# Design review: a nanobody against a DUF5675 domain-containing protein

The target is a DUF5675 domain-containing protein from Gammaproteobacteria.

Target sequence: MLTLYRKYFPDRTESELTMPDGTKICFLERPDLNNIPFKSCIPEGVYIVDRDYTGQHQFYRLRDVEGRTDIEIHLANYVHQLAGCLAPCMKIVDGVGINSEAAMDILLEWFGDSSWILEITHELD

Starting nanobody, numbered sequentially rather than by an antibody scheme: QVQLVQSGGGLVQAGGSLRLSCAASVRLSSLVVIGWYRQAPGKQRELVADIRLSDRLFYADSGKGRFTISRDNAKNTVYLQMNRLKPEDTAVYYCHAITQEDGPSEAWGQGTQVTVSS

Predicted structure:
Amino acid sequence: MLTLYRKYFPDRTESELTMPDGTKICFLERPDLNNIPFKSCIPEGVYIVDRDYTGQHQFYRLRDVEGRTDIEIHLANYVHQLAGCLAPCMKIVDGVGINSEAAMDILLEWFGDSSWILEITHELD
Amino acid sequence: QVQLVQSGGGLVQAGGSLRLSCAASVRLSSLVVIGWYRQAPGKQRELVADIRLSDRLFYADSGKGRFTISRDNAKNTVYLQMNRLKPEDTAVYYCHAITQEDGPSEAWGQGTQVTVSS
Repeated sequence: MLTLYRKYFPDRTESELTMPDGTKICFLERPDLNNIPFKSCIPEGVYIVDRDYTGQHQFYRLRDVEGRTDIEIHLANYVHQLAGCLAPCMKIVDGVGINSEAAMDILLEWFGDSSWILEITHELD
Repeated sequence: QVQLVQSGGGLVQAGGSLRLSCAASVRLSSLVVIGWYRQAPGKQRELVADIRLSDRLFYADSGKGRFTISRDNAKNTVYLQMNRLKPEDTAVYYCHAITQEDGPSEAWGQGTQVTVSS
């Protein structure tokens, strides 16, 4: 299980995932607007992630997200390109994702066609 | 396949307490997560509380400070202690687990009704 640690902003959500070898990937998401379709990031929790060959983007898809359909992990650089999906990036600068393709390649190298488990949470201290 | 058998629930007055139980057909140590969702009439199903790997506990804001999740590894059972119950806690409560054995899969309990009268 990999853990995605969110940071919430009024206009976006920025997250960080650490791979088993210590490599860090950022994720860009919509702001938290109570799971409103097309406007909000998805709820925190534990999700099964499947390789998706049937969707428009054909990378990864989250299984059984409550109140949502077609929640994918796909390439994007800007929040407005997301309808609640998650975009991997190598870095986020001023709310803009950098090099989404390289970050996705890291995910594809680790998981390939296998399903995996993603925890989405925020840091509490 | 993991099987989850729920017990507990029922009717209680506001301010009362209930304890929900969920027995797993496998050792709890083989589960990535085990916990509770609830669904009130006309609402989306929502996460209430769970136990994750490394014994990390999660509580949703709706029950935080009132609900306690715990486990008995010897009985392969998870408990949700619900105190100071409110009419808004009225819902069907579902046990949920995810396992990683032979690839990720999830299991759901049969559901139990909790009704909190005012």

All structures and outcomes here are computed predictions, not laboratory measurements.

## T99Y/S105K/E106L

These edits lie in CDR3 of the starting design, the initial reference. T99 grazes target I117, S105 grazes target I48, and E106 sits near the like charge of target D64. Of the two designs, the better predicted binder is the mutant, which becomes the reference.

L106 now rests against target I48, while K105 remains marginal and Y99 holds no steady contact. Trading charge repulsion for hydrophobic packing is the likeliest benefit, although no edit is tested separately.

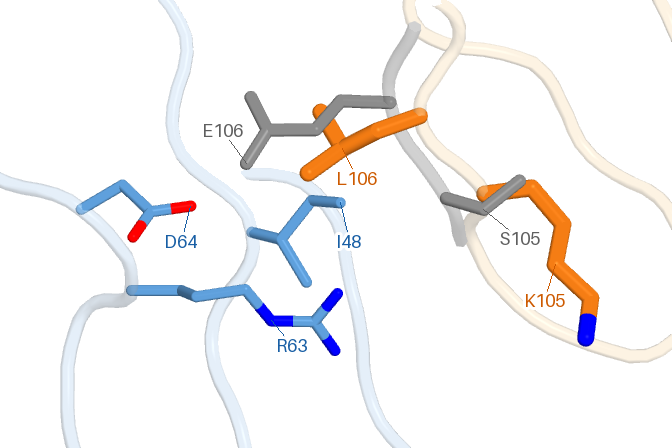
E106L and S105K near target I48, R63 and D64, with old side chains gray, new ones orange and target residues blue. Here and below, any dashes link polar atoms that lie close in one sampled model; a bond that most other predictions lack is treated as absent in the text.

## V33T/I98V

V33 in CDR1 lies against target V46, and I98 in CDR3 spans target V46, I48 and I117. The prediction suggests that this mutant binds far less strongly than the reference, which stays.

T33 still meets target V46, but V98 keeps only target I117. Valine may be too short to span the patch, and threonine puts a hydroxyl beside a nonpolar surface. Either could contribute.

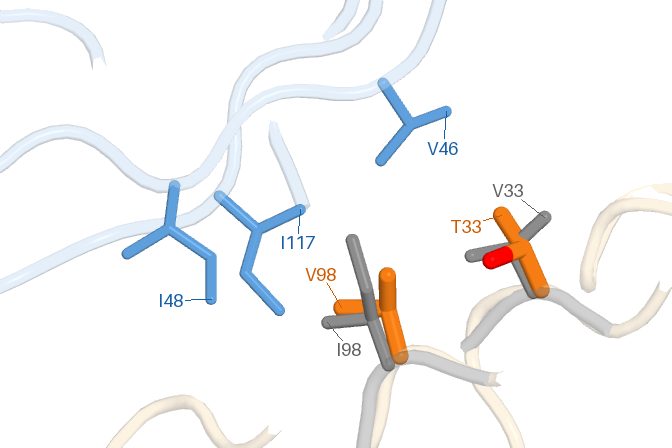
I98V and V33T beside target V46, I48 and I117.

## V32L

V32 in CDR1 nestles against target M1 and I117. V32L: a worse predicted binder, so valine stays.

L32 keeps target I117 but loses target M1. Binder I98 also loses target I48, and binder Q100 loses target I117. The longer, differently branched side chain probably disturbs the fit of the neighboring CDR3, despite being hydrophobic too.

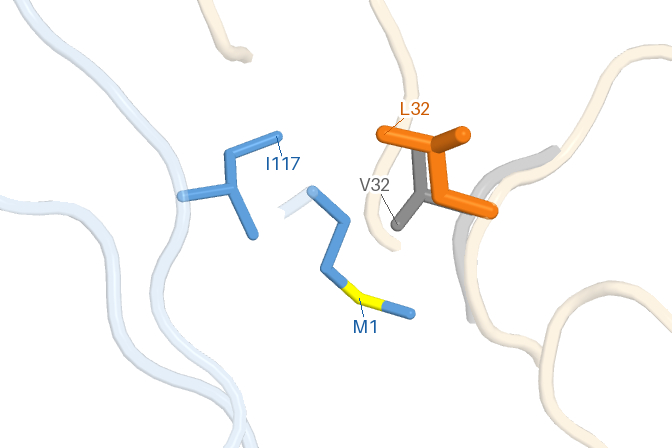
V32L beside target M1 and I117.

## S54P

S54 in CDR2 has no lasting contact with the target. The computed verdict on S54P is an improved binder, and it becomes the reference.

P54 makes no steady contact either, but binder framework residue R45 gains packing and a salt bridge with target E66, as also seen in the starting design. Proline restricts the backbone and may steady CDR2, though the local contacts do not explain the gain.

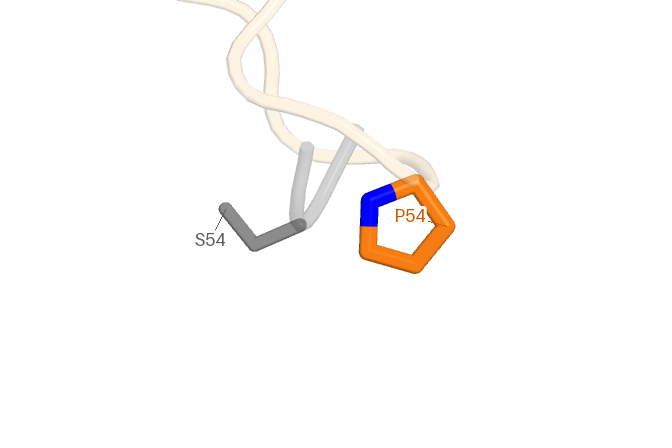
S54P, with no target residue near enough to draw.

## R56K

R56 in CDR2 forms a salt bridge with target E119. Between the reference and this mutant, neither is clearly the better predicted binder, so arginine stays.

K56 preserves that bridge and adds one to target D125. Either positive side chain appears adequate, and the extra pairing may be worth little because surface charges are already well solvated.

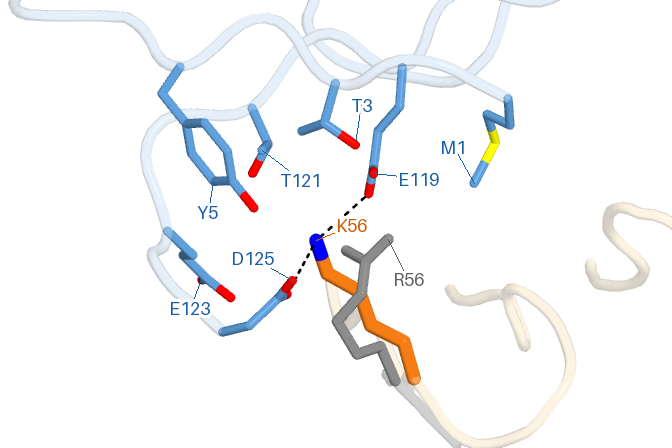
R56K with nearby target residues, including E119, E123 and D125.

## R52Y/I98H/K105F

R52 in CDR2 lies against target V46 and E119 and forms a salt bridge with the latter. Binder I98 covers the target's V46, I48 and I117 patch, while binder K105 only brushes target I48. In the model, this mutant seems to bind far less strongly than the reference and is dropped.

No reliable binding pose emerges, so new contacts cannot be assigned. Losing the charge at 52 and putting polar histidine on a hydrophobic patch are both plausible causes.

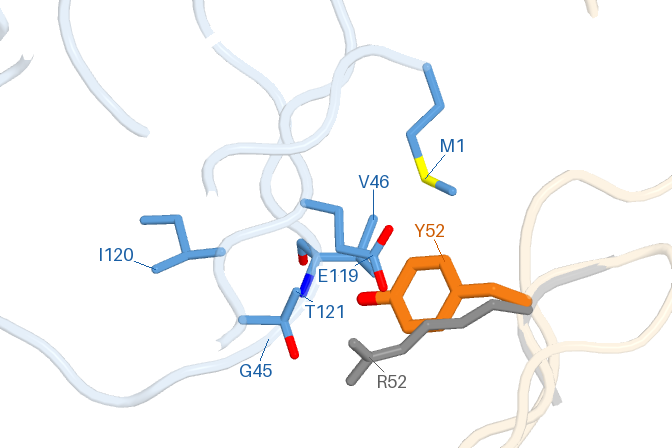
R52Y laid onto the reference pose, near target V46 and E119.

## I98M/P104S

I98 covers the hydrophobic patch, and P104, also in CDR3, fits against target I48, S115, W116 and I117. I98M/P104S: a much worse binder by prediction, and not retained.

The mutant cannot be placed with confidence. Methionine is more flexible than isoleucine, and serine lacks proline's rigid nonpolar ring, so the pair may loosen a closely shaped surface.

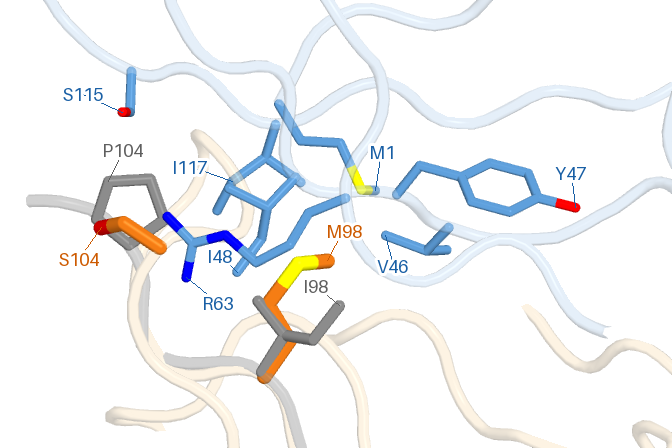
P104S and I98M overlaid on the reference pose, near target V46, I48, S115 and I117.

## I98F/P104I

The same two binder residues, which share target I48 and I117, change to larger hydrophobic ones. The predicted verdict is a severely impaired binder, and the reference stands.

Its position on the target is uncertain. Hydrophobicity alone appears insufficient: phenylalanine may crowd the patch, and isoleucine cannot constrain the backbone as proline does.

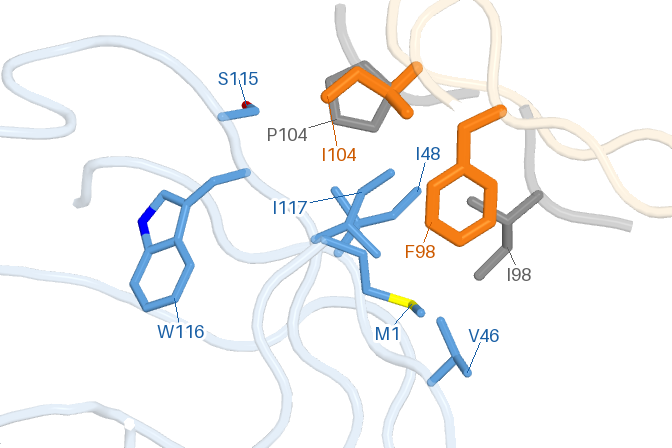
P104I and I98F near target V46, I48, W116 and I117.

## I98L/P104R

Here I98, on the hydrophobic patch, becomes its isomer, and P104, against target I48 and S115 to I117, becomes charged. Of the two designs, the reference is by far the better predicted binder and is kept.

The model finds no convincing arrangement. Arginine is probably a poor match for proline's compact site, and leucine's shifted branch may add to the cost.

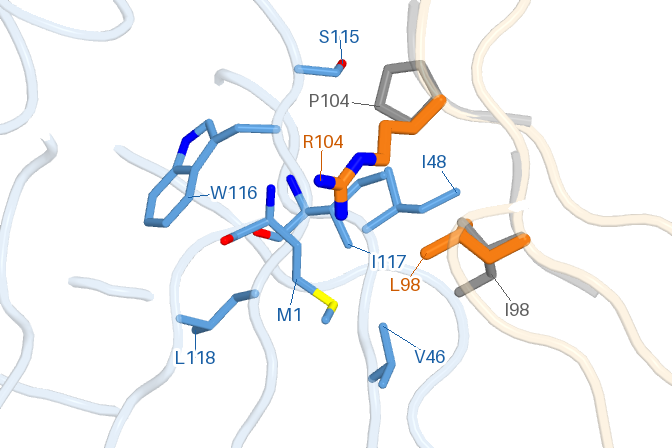
P104R and I98L laid onto the reference pose, near target V46, I48, W116 and I117.

## P104Q

This edit alone replaces the ring that meets target I48, S115, W116 and I117. The mutant is expected to bind far less strongly than the reference and is set aside.

No dependable pose remains. This isolates the importance of P104, which likely supplies compact packing, a particular loop shape, or both.

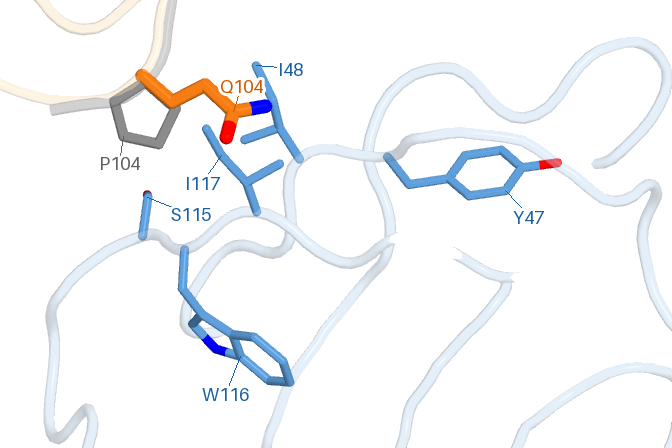
P104Q overlaid on the reference pose, near target I48, S115, W116 and I117.

## R52W/P104E/L106D

Binder R52 pairs with target E119, while binder P104 and L106 both lean on target I48. R52W/P104E/L106D: a far worse predicted binder, not carried forward.

The complex is too uncertain to show contacts. The edits remove a salt-bridging charge and the proline, and return an acid to the position near target D64. Each could hurt against this acidic surface.

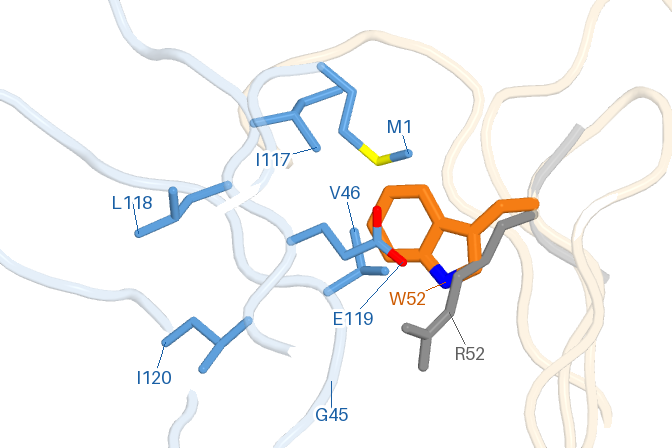
R52W laid onto the reference pose, near target V46, I117 and E119.

## V32L/F58L/P104E

V32 touches target M1 and I117, F58 in CDR2 grazes target E44, and P104 sits against target I48 and S115 to I117. The modelled verdict is a greatly impaired binder, so the reference is unchanged.

There is no trustworthy pose. V32L is already unfavorable alone, and losing the proline probably deepens the loss. The effect of F58L cannot be separated.

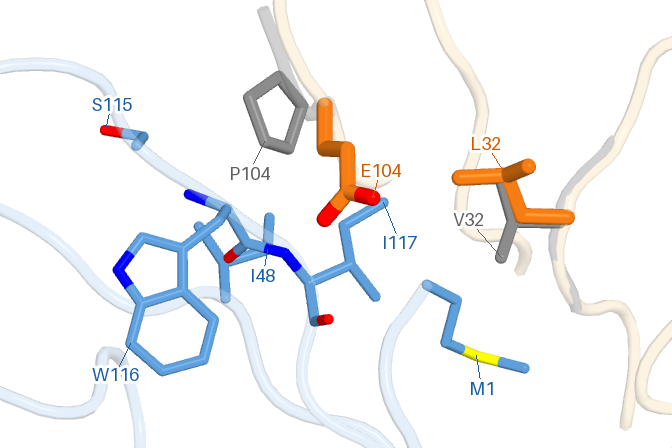
P104E and V32L overlaid on the reference pose, near target M1, I48 and I117.

## R52A

Alanine shortens the arginine that lies along target V46 and pairs with target E119. Of the reference and this mutant, the reference is much the better predicted binder and remains in place.

This one edit leaves the model unable to position the nanobody reliably. R52 appears to be an anchor for which binder R56 cannot compensate, though its charge and packing are removed together here.

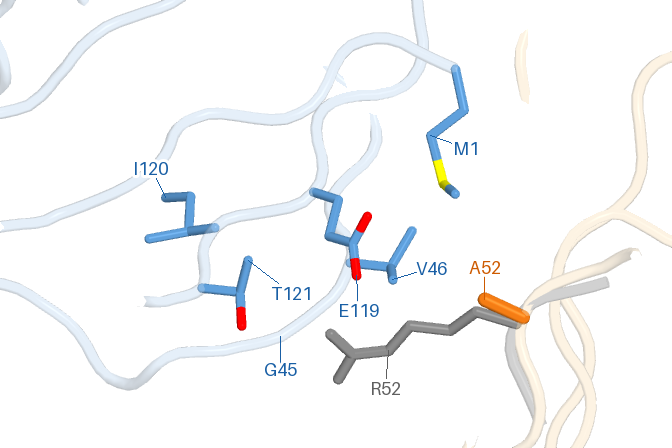
R52A laid onto the reference pose, near target G45, V46 and E119.

## V33M/I98N/Q100Y

V33 meets target V46, I98 spans the hydrophobic patch, and Q100 in CDR3 rests on target I117. By prediction, this mutant seems to bind far more weakly than the reference, and it is discarded.

Its binding geometry is unresolved. Burying asparagine's amide among nonpolar groups would be costly, and the larger residues at 33 and 100 may also crowd the site.

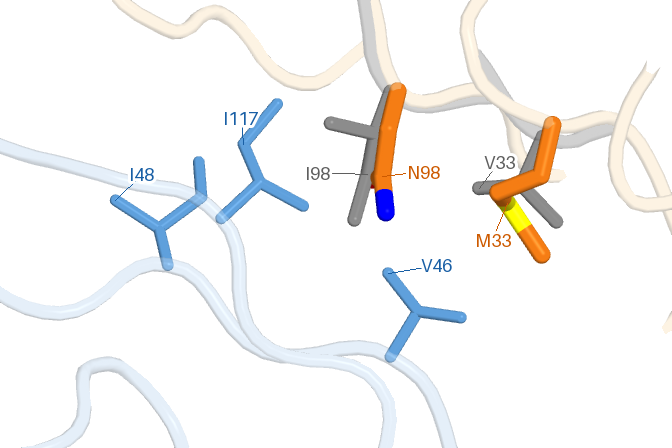
I98N and V33M overlaid on the reference pose, near target V46, I48 and I117.

## V33F/Q100F/P104N

V33 contacts target V46, while binder Q100 and P104 share target I117. V33F/Q100F/P104N: a much worse computed binder, and not adopted.

The model settles on no clear pose. Given the result for the similar P104Q, asparagine could account for the loss, so little can be concluded about the phenylalanines.

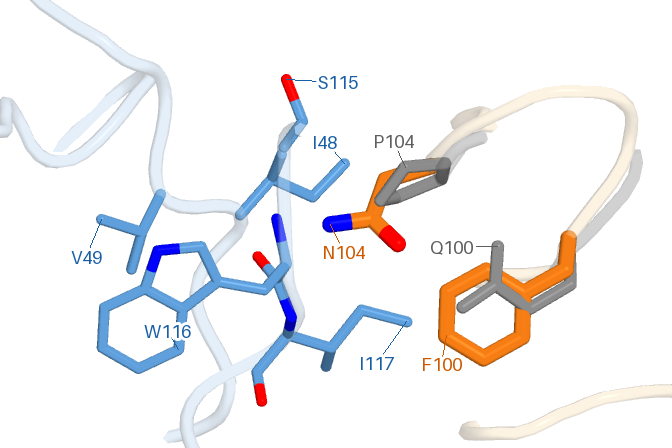
P104N and Q100F laid onto the reference pose, near target I48, S115, W116 and I117.

## V32F/I98V/P104I

All three original residues converge on target I117, and all three replacements are nonpolar. The predicted verdict is a heavily impaired binder, leaving the reference as it is.

No contacts can be read with confidence. Adding bulk at 32, trimming 98 and removing the ring at 104 likely spoil the match in shape.

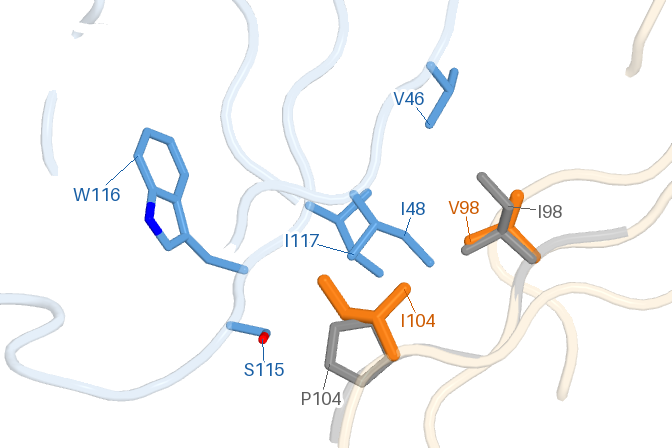
P104I and I98V overlaid on the reference pose, near target V46, I48, W116 and I117.

## V33A/Q100D/L106Q

V33, Q100 and L106 touch target V46, I117 and I48, respectively. Of the two designs, the better predicted binder by a wide margin is the reference, which is retained.

A33 keeps target V46, Q106 keeps target I48 and hydrogen-bonds to target D64, and D100 has no stable contact. Binder Q44 gains a hydrogen bond to the backbone of target G67, and binder R52 reaches target G45. However, binder R45 loses its packing and salt bridge with target E66, and binder I98 loses target I48. The nanobody seems to shift, with the new contacts failing to repay those lost.

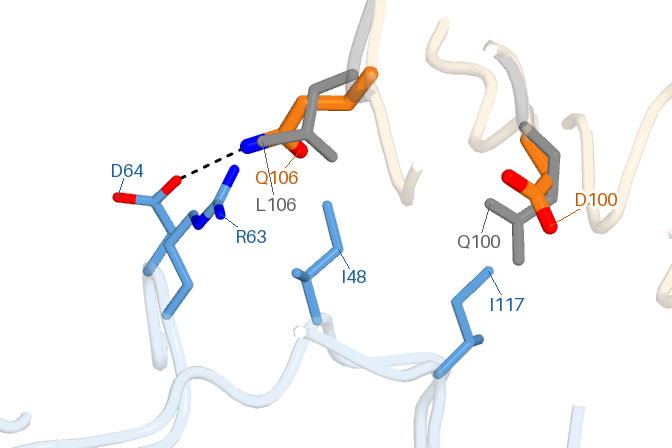
L106Q and Q100D near target I48, R63, D64 and I117.

## F58Y/L106Y

F58 only skims target E44, and L106 rests on target I48. The prediction suggests that this mutant binds more strongly than the reference, and both edits are kept.

Y58 hydrogen-bonds to target E44, presumably through its added hydroxyl. Y106 lies against target I48, R63 and D64 and hydrogen-bonds to the backbone of the first two. Binder P104 gains a backbone hydrogen bond to target R63 but loses target W116, and binder Q100 leaves target I117. Tyrosine's ring and hydroxyl probably suit the boundary between nonpolar and polar surface, though each edit's share is unknown.

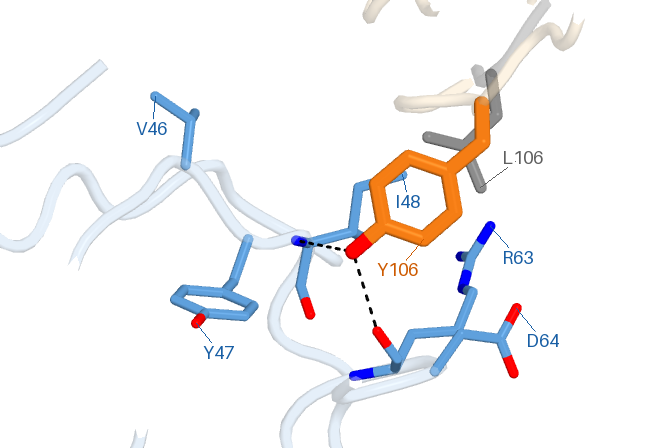
L106Y near target I48, R63 and D64.

## The final design: S54P/F58Y/T99Y/S105K/E106Y

The F58Y/L106Y mutant is the best design overall. It has a confidently modelled interface and is predicted to bind far better than the start.

Final sequence: QVQLVQSGGGLVQAGGSLRLSCAASVRLSSLVVIGWYRQAPGKQRELVADIRLPDRLYYADSGKGRFTISRDNAKNTVYLQMNRLKPEDTAVYYCHAIYQEDGPKYAWGQGTQVTVSS

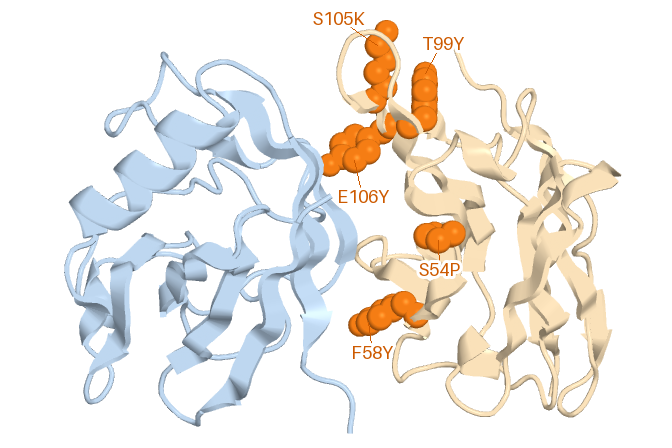
The final complex, with the target pale blue, the binder pale orange and side chains that differ from the start as orange spheres.

## What this target wants from a binder

The predictions favor a closely fitted nonpolar surface over the target's strand residues V46, I48 and I117, supplied by binder V32, V33, I98 and P104. Single edits support keeping V32 and especially P104. V33 and I98 change only alongside other residues, but every such mutant fares far worse.

Around that core, they favor positive charges facing target acids: binder R52 and either arginine or lysine at 56 for target E119, and binder R45 for target E66. They also favor proline at binder position 54 and the tyrosine pair at 58 and 106, which adds hydrogen bonds and packing at the rim.

The changes to avoid in the binder are replacing R52 or P104, resizing the core or making it polar, and probably placing an acid at 106 near target D64. Added polar contacts do not appear to compensate for a disturbed core.